# Editing a nanobody against a LigA subunit domain protein

The target is the extradiol ring-cleavage dioxygenase LigAB LigA subunit domain-containing protein from Chloroflexota, possibly a single domain of it.

Target sequence: MSVYAIHKLLWLSEEDSEFRARLQSDPEEAMKGFAFTAEEVQALRNGDVHTLHQWGVSNFLMRVMPMHGLFGMTNETYRERIGKESPRLQV

Starting nanobody, numbered sequentially along the chain: QVKLQQSGGGLVQPGGSLRLSCAASESFSRRYFAGWYRQAPGNQRELVATIDSRGNTDYADSVKGRFTISRDNAKNTVYLQMNNLEPGDTAVYYCNLMLLDSGRRAYGYWGQGTQVTVSS

Computed backbone of the complex, before any changes:
């Protein structure tokens, strides 16, 4: 189950500071411990939270990404990318 | 090593309710992340709801306001209350439990699955 593997990585990065540090410093190596498809690796590598959300990844867990700067995410990029799903207003 | 035993499920009419249960064979660790997933024929398994050891919950948009996840610590059991069921909720429902062990590794366990069928 591909969504589950993403959840496992995100939850472990929140609960285990040693894994989180490895994911922050060498994300490609850290991801090898999980059964990801090439598409999932690409979405994570690019911080593509729009696609992750479309796949049904938990919004609660996805916030871990900008919180810890995983995959280069910042709060600004997270808000921009997650909001593309339904752009209703320009403010 | 940890076994998850599911119960509940079955056939129900639209608008009906069901309660799913998932009992763990061992006590939950203090740090866990539990959830319900579902899979309809021809689809990938999708998230329905999650609950962590701190009580934080999350829900798929399609079930918000209709489904409630909860836990009973004394019974090592996770529940999914499903109200106002729709035909689109028809699927096999699986519980999942992620635990940290003493080696700071995460292990995931799956229940056997239970069928929920909402017929018009």
């Amino acid at each position: 189950m591909s969504v589950y593997a993403i959840h496992k990585l995100l939850w472990l990065s929140e609960e285990d500071s040693e894994f989180r540090a490895r994911l922050q410093s060498d994300p490609e190596e850290a991801m090898k411990g999980f059964a990801f498809t090439a598409e999932e690796v690409q979405a994570l590598r690019n911080g593509d939270v729009h696609t992750l959300h479309q796949w049904g990844v938990s919004n609660f867990l996805m916030r871990v990404m900008p919180m810890h700067g995983l995959f280069g995410m910042t709060n600004e990029t997270y808000r921009e990318r997650i909001g593309k799903e339904s752009p209703r207003l320009q403010v | 090593q940890v076994k998850l035993q599911q119960s509940g499920g079955g056939l129900v009419q639209p608008g009906g309710s069901l309660r799913l249960s998932c009992a763990a064979s061992e006590s939950f660790s203090r740090r866990y992340f539990a959830g319900w997933y579902r899979q309809a024929p021809g689809n990938q398994r999708e998230l329905v709801a999650t609950i962590d050891s701190r009580g934080n919950t999350d829900y798929a948009d399609s079930v918000k306001g209709r489904f409630t996840i909860s836990r009973d610590n004394a019974k090592n059991t996770v529940y999914l209350q499903m109200n106002n069921l729709e035909p689109g909720d028809t699927a096999v429902y699986y519980c999942n439990l992620m635990l940290l062990d003493s080696g700071r590794r995460a292990y995931g366990y799956w229940g056997q699955g239970t069928q929920v069928t909402v017929s018009s």

All structures and changes in binding described here come from computation, and none was checked by experiment.

## F33W/N96E

Q: In the binder, CDR1 residue F33 rests against target W11, F60 and L61, and CDR3 residue N96 against target Y4. What happens when both grow?

A: Predicted affinity is much lower, and no reliable complex emerges. Tryptophan may crowd the hydrophobic patch, or glutamate may bury a charge beside Y4. The starting sequence remains the working design.

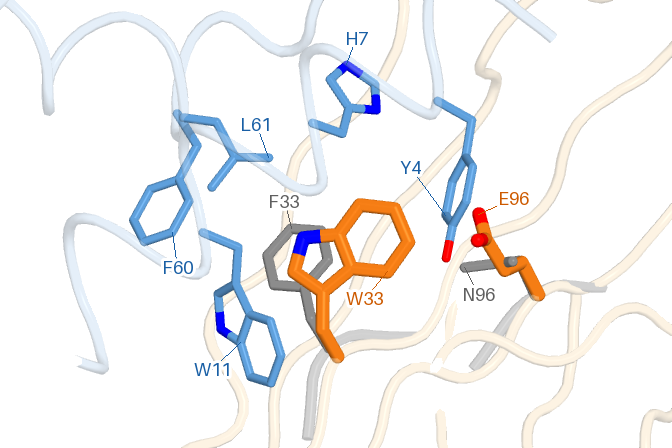
F33W/N96E laid onto the earlier pose near target Y4, W11, F60 and L61, with old side chains gray, new ones orange and target residues blue. These views use one predicted model apiece and draw its polar contacts as dashes; the text goes by what most predictions agree on, which may be fewer bonds.

## L100D/A106V

Q: Binder L100 and A106, both in CDR3, lie against target W11. How do aspartate and valine fare there?

A: This mutant has far lower predicted affinity and no dependable pose, so it is dropped. Aspartate is a plausible cause, since it replaces a greasy contact with a negative charge near target E15, though valine may contribute.

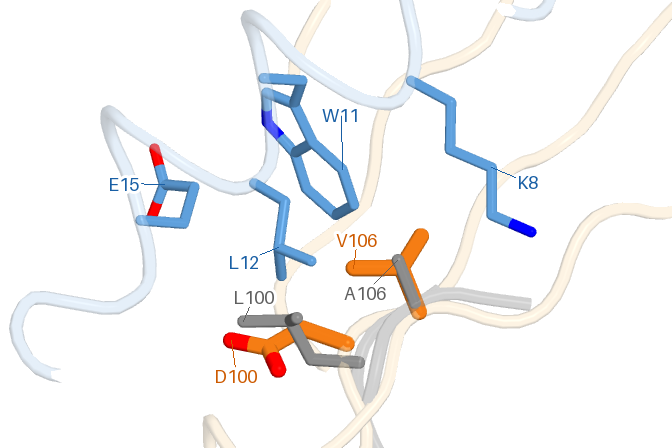
L100D/A106V laid onto the earlier pose beside target K8, W11, L12 and E15.

## R54N/N56K/L99G

Q: In the binder's CDR2, R54 forms a salt bridge with target E15 and N56 leans on target F60. In CDR3, L99 grazes target W11. What follows from replacing all three?

A: Predicted affinity falls steeply, and the binding mode is uncertain. Lysine may suit F60 poorly, or glycine may loosen CDR3. The salt bridge is also removed, but these effects cannot be separated. The working design stands.

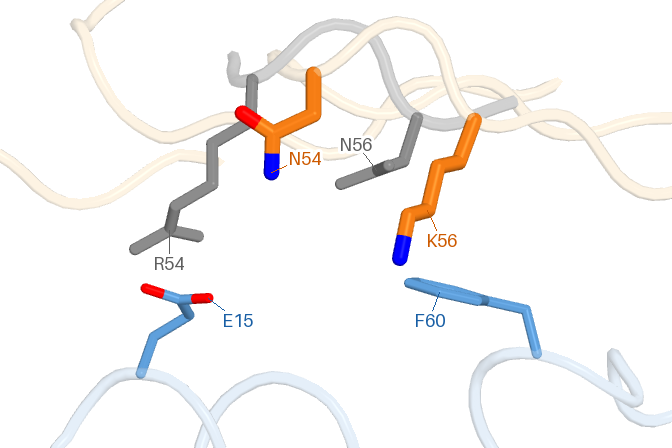
R54N and N56K with target E15 and F60.

## L100H/G108F

Q: Binder L100 contacts target W11, while G108 in CDR3 hardly reaches target Y4. What do two rings do here?

A: Predicted affinity is about the same, and the edits are not kept. In a shifted pose, H100 hydrogen-bonds to target E15, and F108 meets target K8, W11 and L12. Binder R31 gains a salt bridge with target E14, but binder Y37 loses its hydrogen bond to target H7, and F33 leaves target F60. Gains and losses seem to cancel.

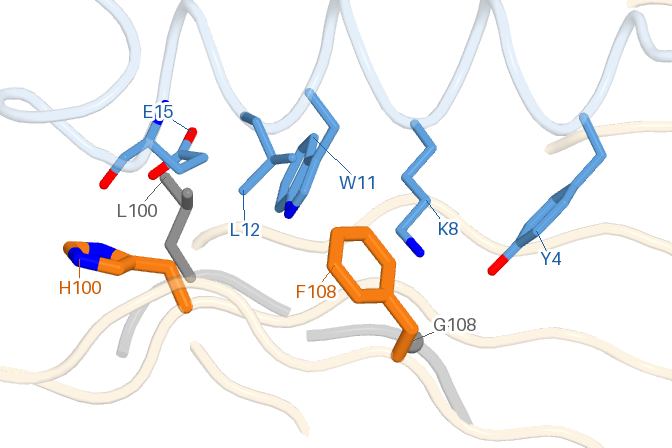
L100H/G108F near target Y4, K8, W11, L12 and E15, with the old binder laid onto the new pose.

## Y32W/F33L

Q: Binder Y32 in CDR1 only brushes target W11, while F33 touches target W11, F60 and L61. What if the first grows and the second shrinks?

A: Predicted affinity is higher, and this becomes the working design. W32 stays marginal, L33 keeps W11 and L61, and binder L100 now reaches target E15. Leucine may let the surfaces settle together more comfortably, although W32 could help by shaping the loop.

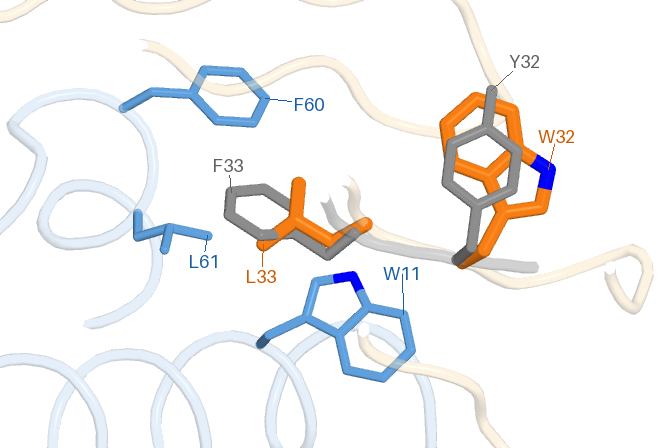
Y32W/F33L beside target W11, F60 and L61.

## L33F/N96Y

Q: Binder L33 contacts target W11 and L61, and N96 now hydrogen-bonds to target Y4. How do aromatic replacements compare?

A: They give much lower predicted affinity and are discarded. F33 touches the same residues as leucine, while Y96 lies against Y4 without the hydrogen bond. A few contacts appear elsewhere, but they may not offset the lost bond and added bulk.

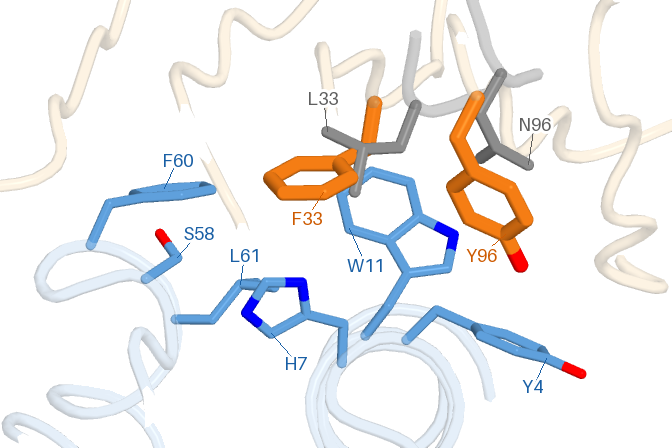
L33F/N96Y among target Y4, H7, W11, S58, F60 and L61.

## L33F/D52T

Q: Binder L33 sits against target W11 and L61, and D52 in CDR2 skims target F60. What does phenylalanine do when paired with threonine at 52?

A: Predicted affinity is far lower, so the working design is unchanged. T52 remains peripheral, while F33 adds a contact with target H7 and the pose shifts. Binder Y37 loses its hydrogen bond to H7, and binder L47 leaves target H7 and S58. Both mutants restoring F33 do badly, which suggests the ring fits less well than leucine, though neither tests it alone.

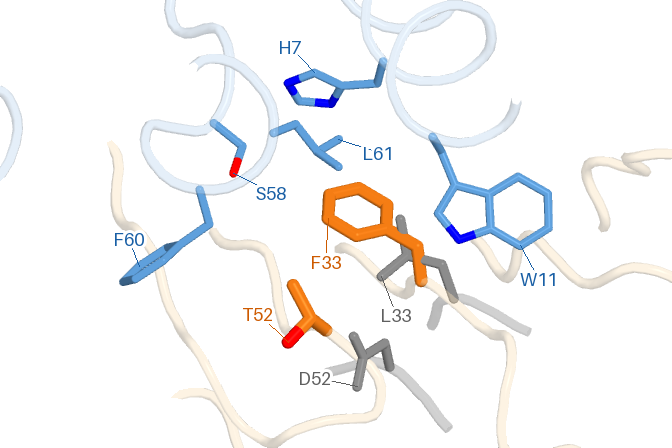
L33F/D52T with target H7, W11, S58, F60 and L61.

## D52N/S53N/A106L

Q: Binder D52 scarcely meets target F60, S53 has no lasting target contact, and A106 touches target W11. What comes of two asparagines and a leucine?

A: The mutant has higher predicted affinity and takes over as the working design. The asparagines add no contacts, but L106 spans target K8 and W11. Binder L100 also reaches target L12, and framework Q44 hydrogen-bonds to the backbone of target M1. Leucine probably fills space that alanine leaves open, although the three edits share the result.

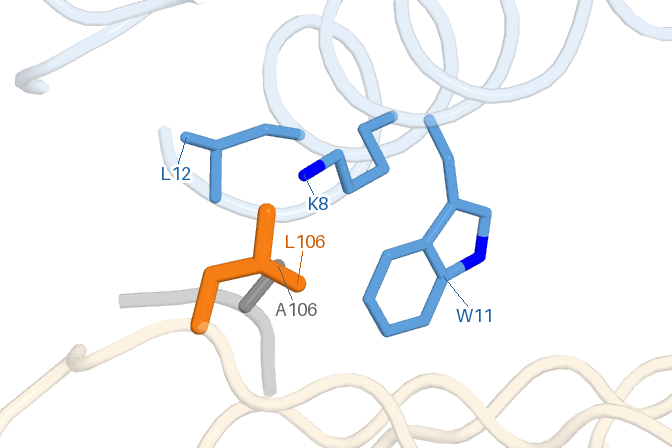
A106L beside target K8, W11 and L12.

## N52Y/M98F

Q: Binder N52 lies at the fringe of target F60, and M98 in CDR3 nestles among target Y4, K8 and W11. What is the effect of an aromatic at each?

A: Predicted affinity drops sharply, and neither edit is retained. The nanobody docks differently, with Y52 against target E14, V64 and M67, and F98 against target H7, W11, S58, F60 and L61. The original arrangement may lack room for these rigid rings.

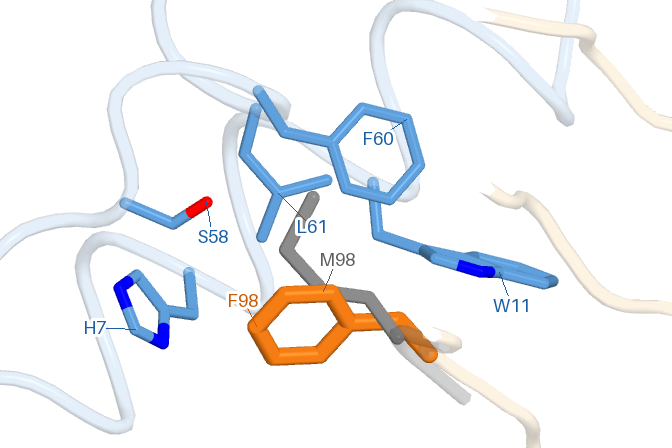
M98F near target H7, W11, S58, F60 and L61, with the old binder laid onto the new pose.

## N96F/L100H/L106M

Q: Binder N96 hydrogen-bonds to target Y4, L100 covers target W11, L12 and E15, and L106 touches target K8 and W11. How does CDR3 respond to this triple edit?

A: Much lower predicted affinity results, with no trustworthy pose, and the mutant is set aside. Phenylalanine cannot make the side-chain hydrogen bond to Y4. Since L100H was tolerated in another combination, N96F is the stronger suspect, though L106M may matter too.

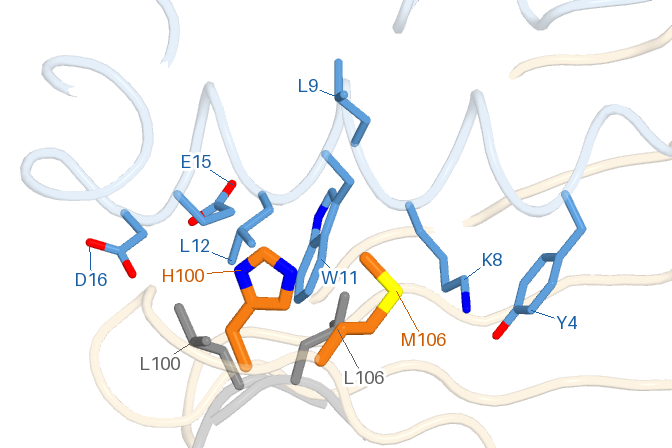
L100H and L106M laid onto the earlier pose near target K8, W11, L12 and E15.

## T57I/G108D

Q: Binder T57 in CDR2 makes no persistent target contact, and G108 barely reaches target Y4. What do isoleucine and aspartate bring?

A: Predicted affinity rises, and both edits enter the working design. I57 stays off the target, whereas D108 rests against Y4, hydrogen-bonds to it and forms a salt bridge with target K8. A short acid suits a neighboring hydroxyl and positive charge, making D108 the likelier contributor.

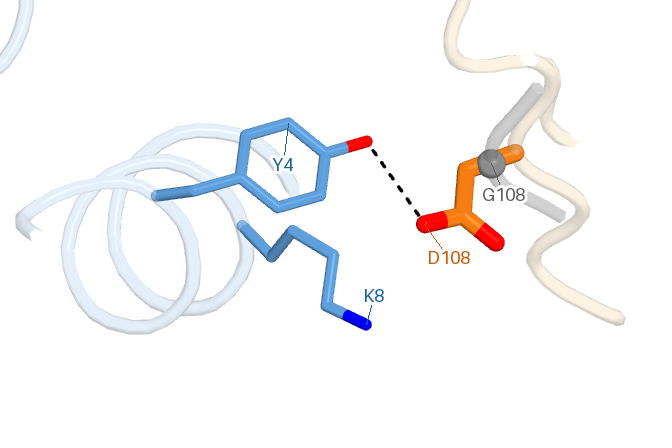
G108D with target Y4 and K8.

## L33V/D108P

Q: Binder L33 contacts target W11, and D108 links target Y4 and K8. What happens with valine and proline?

A: Predicted affinity is far lower, and no convincing complex forms. Proline cannot supply either polar interaction and may distort CDR3, while valine may be too short for W11. The working design stays.

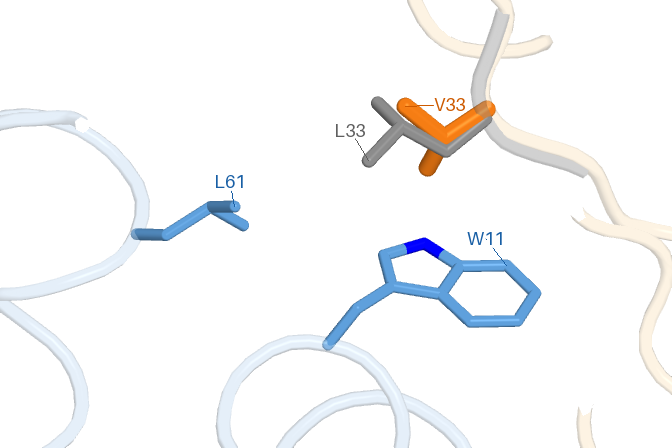
L33V laid onto the earlier pose beside target W11 and L61.

## R31K/W32R/D58I

Q: Binder R31 hydrogen-bonds to the backbone of target E15, and W32 grazes target W11. In CDR2, D58 lies against target F60 and hydrogen-bonds to target S58 and the backbone of N59 and F60. How do these three replacements fare?

A: The mutant is much lower in predicted affinity and is not kept. K31 and R32 preserve their predecessors' contacts. I58 touches target F60 and L61 but makes none of the hydrogen bonds, and binder Y37, L47 and N56 each lose a contact. Aspartate probably anchors this target loop in a way a hydrocarbon cannot.

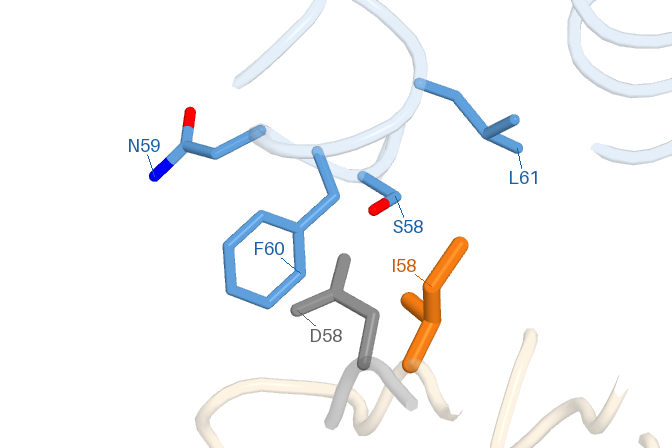
D58I against target S58, N59, F60 and L61.

## W32L/M98Q/D108M

Q: Binder W32 brushes target W11, M98 lies among target Y4, K8 and W11, and D108 bonds to Y4 and K8. What if all three change?

A: Predicted affinity falls a long way, leaving the pose unresolved and the working design in place. Glutamine brings a polar group into a largely nonpolar contact, and methionine removes the charge facing K8. Either could be responsible, and W32L cannot be excluded.

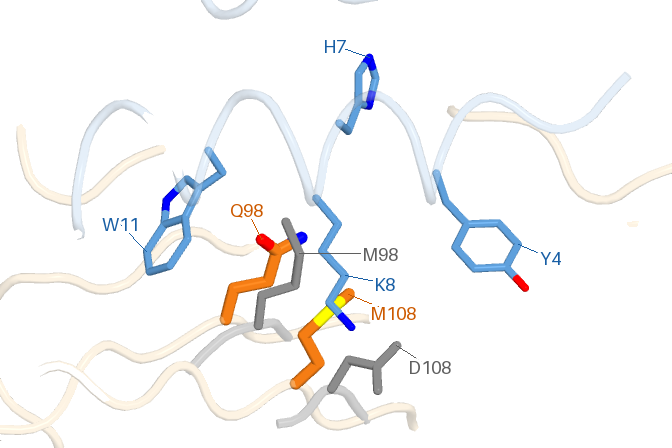
M98Q and D108M near target Y4, H7, K8 and W11.

## R54N/L106F

Q: Binder R54 pairs with target E15, and L106 now contacts only target W11. What do asparagine and phenylalanine change?

A: Predicted affinity holds roughly level, and the edits are not adopted. N54 loses steady contact with the target. F106 spreads over target K8, W11 and L12, but the salt bridge from binder D108 to K8 disappears. Broader packing may offset the lost charge pairs, and R54 appears dispensable in this setting.

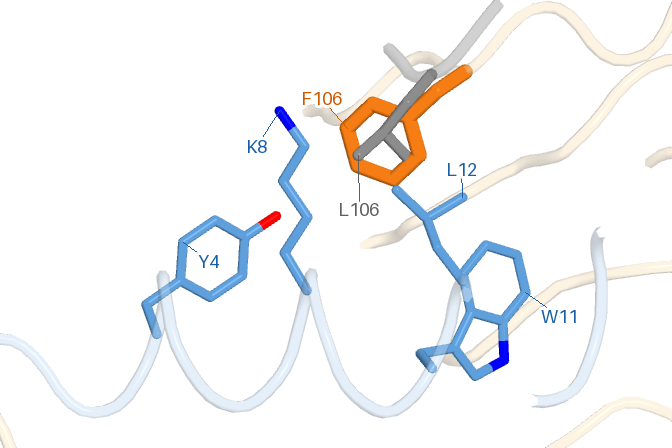
L106F with target Y4, K8, W11 and L12.

## N96Q/L106I

Q: Binder N96 hydrogen-bonds to target Y4, and L106 rests on target W11. How do two conservative edits perform?

A: Predicted affinity is much lower, so both are dropped. Q96 no longer holds Y4. I106 touches target K8, W11 and L12, while binder L100 loses L12. Because position 106 tolerates phenylalanine with similar contacts, the longer amide at 96 seems the likelier problem, although isoleucine's branching could also interfere.

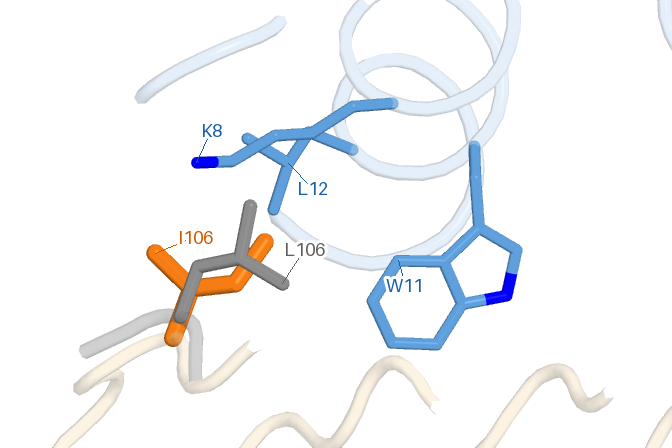
L106I beside target K8, W11 and L12.

## L33I/L106F

Q: Binder L33 and L106 both contact target W11. What results from isoleucine at one and phenylalanine at the other?

A: Predicted affinity is essentially unchanged, and the working design is retained. I33 touches target W11 and L61. F106 again covers target K8, W11 and L12, and again binder D108 loses its salt bridge. The ring apparently trades a charge pair for packing.

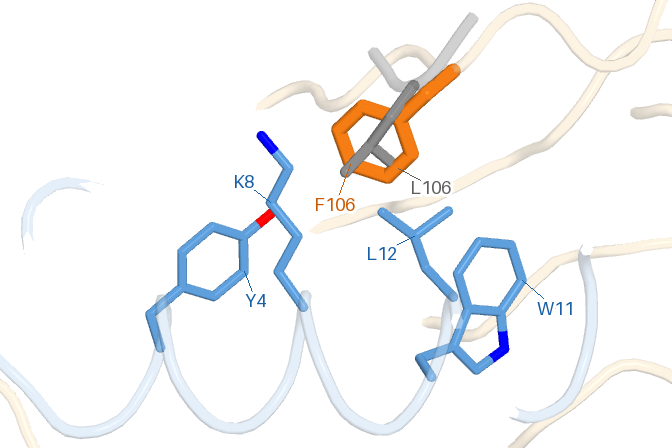
L106F among target Y4, K8, W11 and L12.

## What this target wants from a binder

The best design carries Y32W/F33L/D52N/S53N/T57I/A106L/G108D. Its interface is modelled with confidence, and its predicted affinity is far higher than the starting nanobody's.

Final sequence: QVKLQQSGGGLVQPGGSLRLSCAASESFSRRWLAGWYRQAPGNQRELVATINNRGNIDYADSVKGRFTISRDNAKNTVYLQMNNLEPGDTAVYYCNLMLLDSGRRLYDYWGQGTQVTVSS

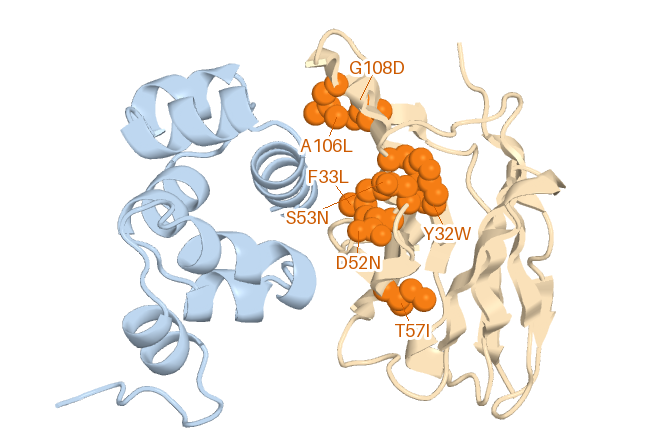
The final complex, with the target pale blue, the binder pale orange and side chains that differ from the start as orange spheres.

The predictions favor medium-sized nonpolar side chains around target W11: leucine at binder positions 33, 100 and 106, and methionine at 98. Isoleucine at 33 and phenylalanine at 106 appear tolerable.

They also favor short polar side chains at three binder positions. N96 hydrogen-bonds to target Y4, D108 joins target Y4 and K8, and D58 holds the target loop from S58 to F60. The binder's framework supports these, with Y37 and L47 at target H7, W110 at Y4 and Q44 at the target's N-terminus. Binder R31, R54 and R104 face the acidic target residues E15, D16 and E18, though R54 seems replaceable.

The predictions argue against aromatics at binder 33 and 98, larger residues at 96, an acid at 100, and removing the aspartates at 58 and 108. Every mutant combines edits, so these preferences are inferences, best supported where the pattern recurs, as at 33 and 96.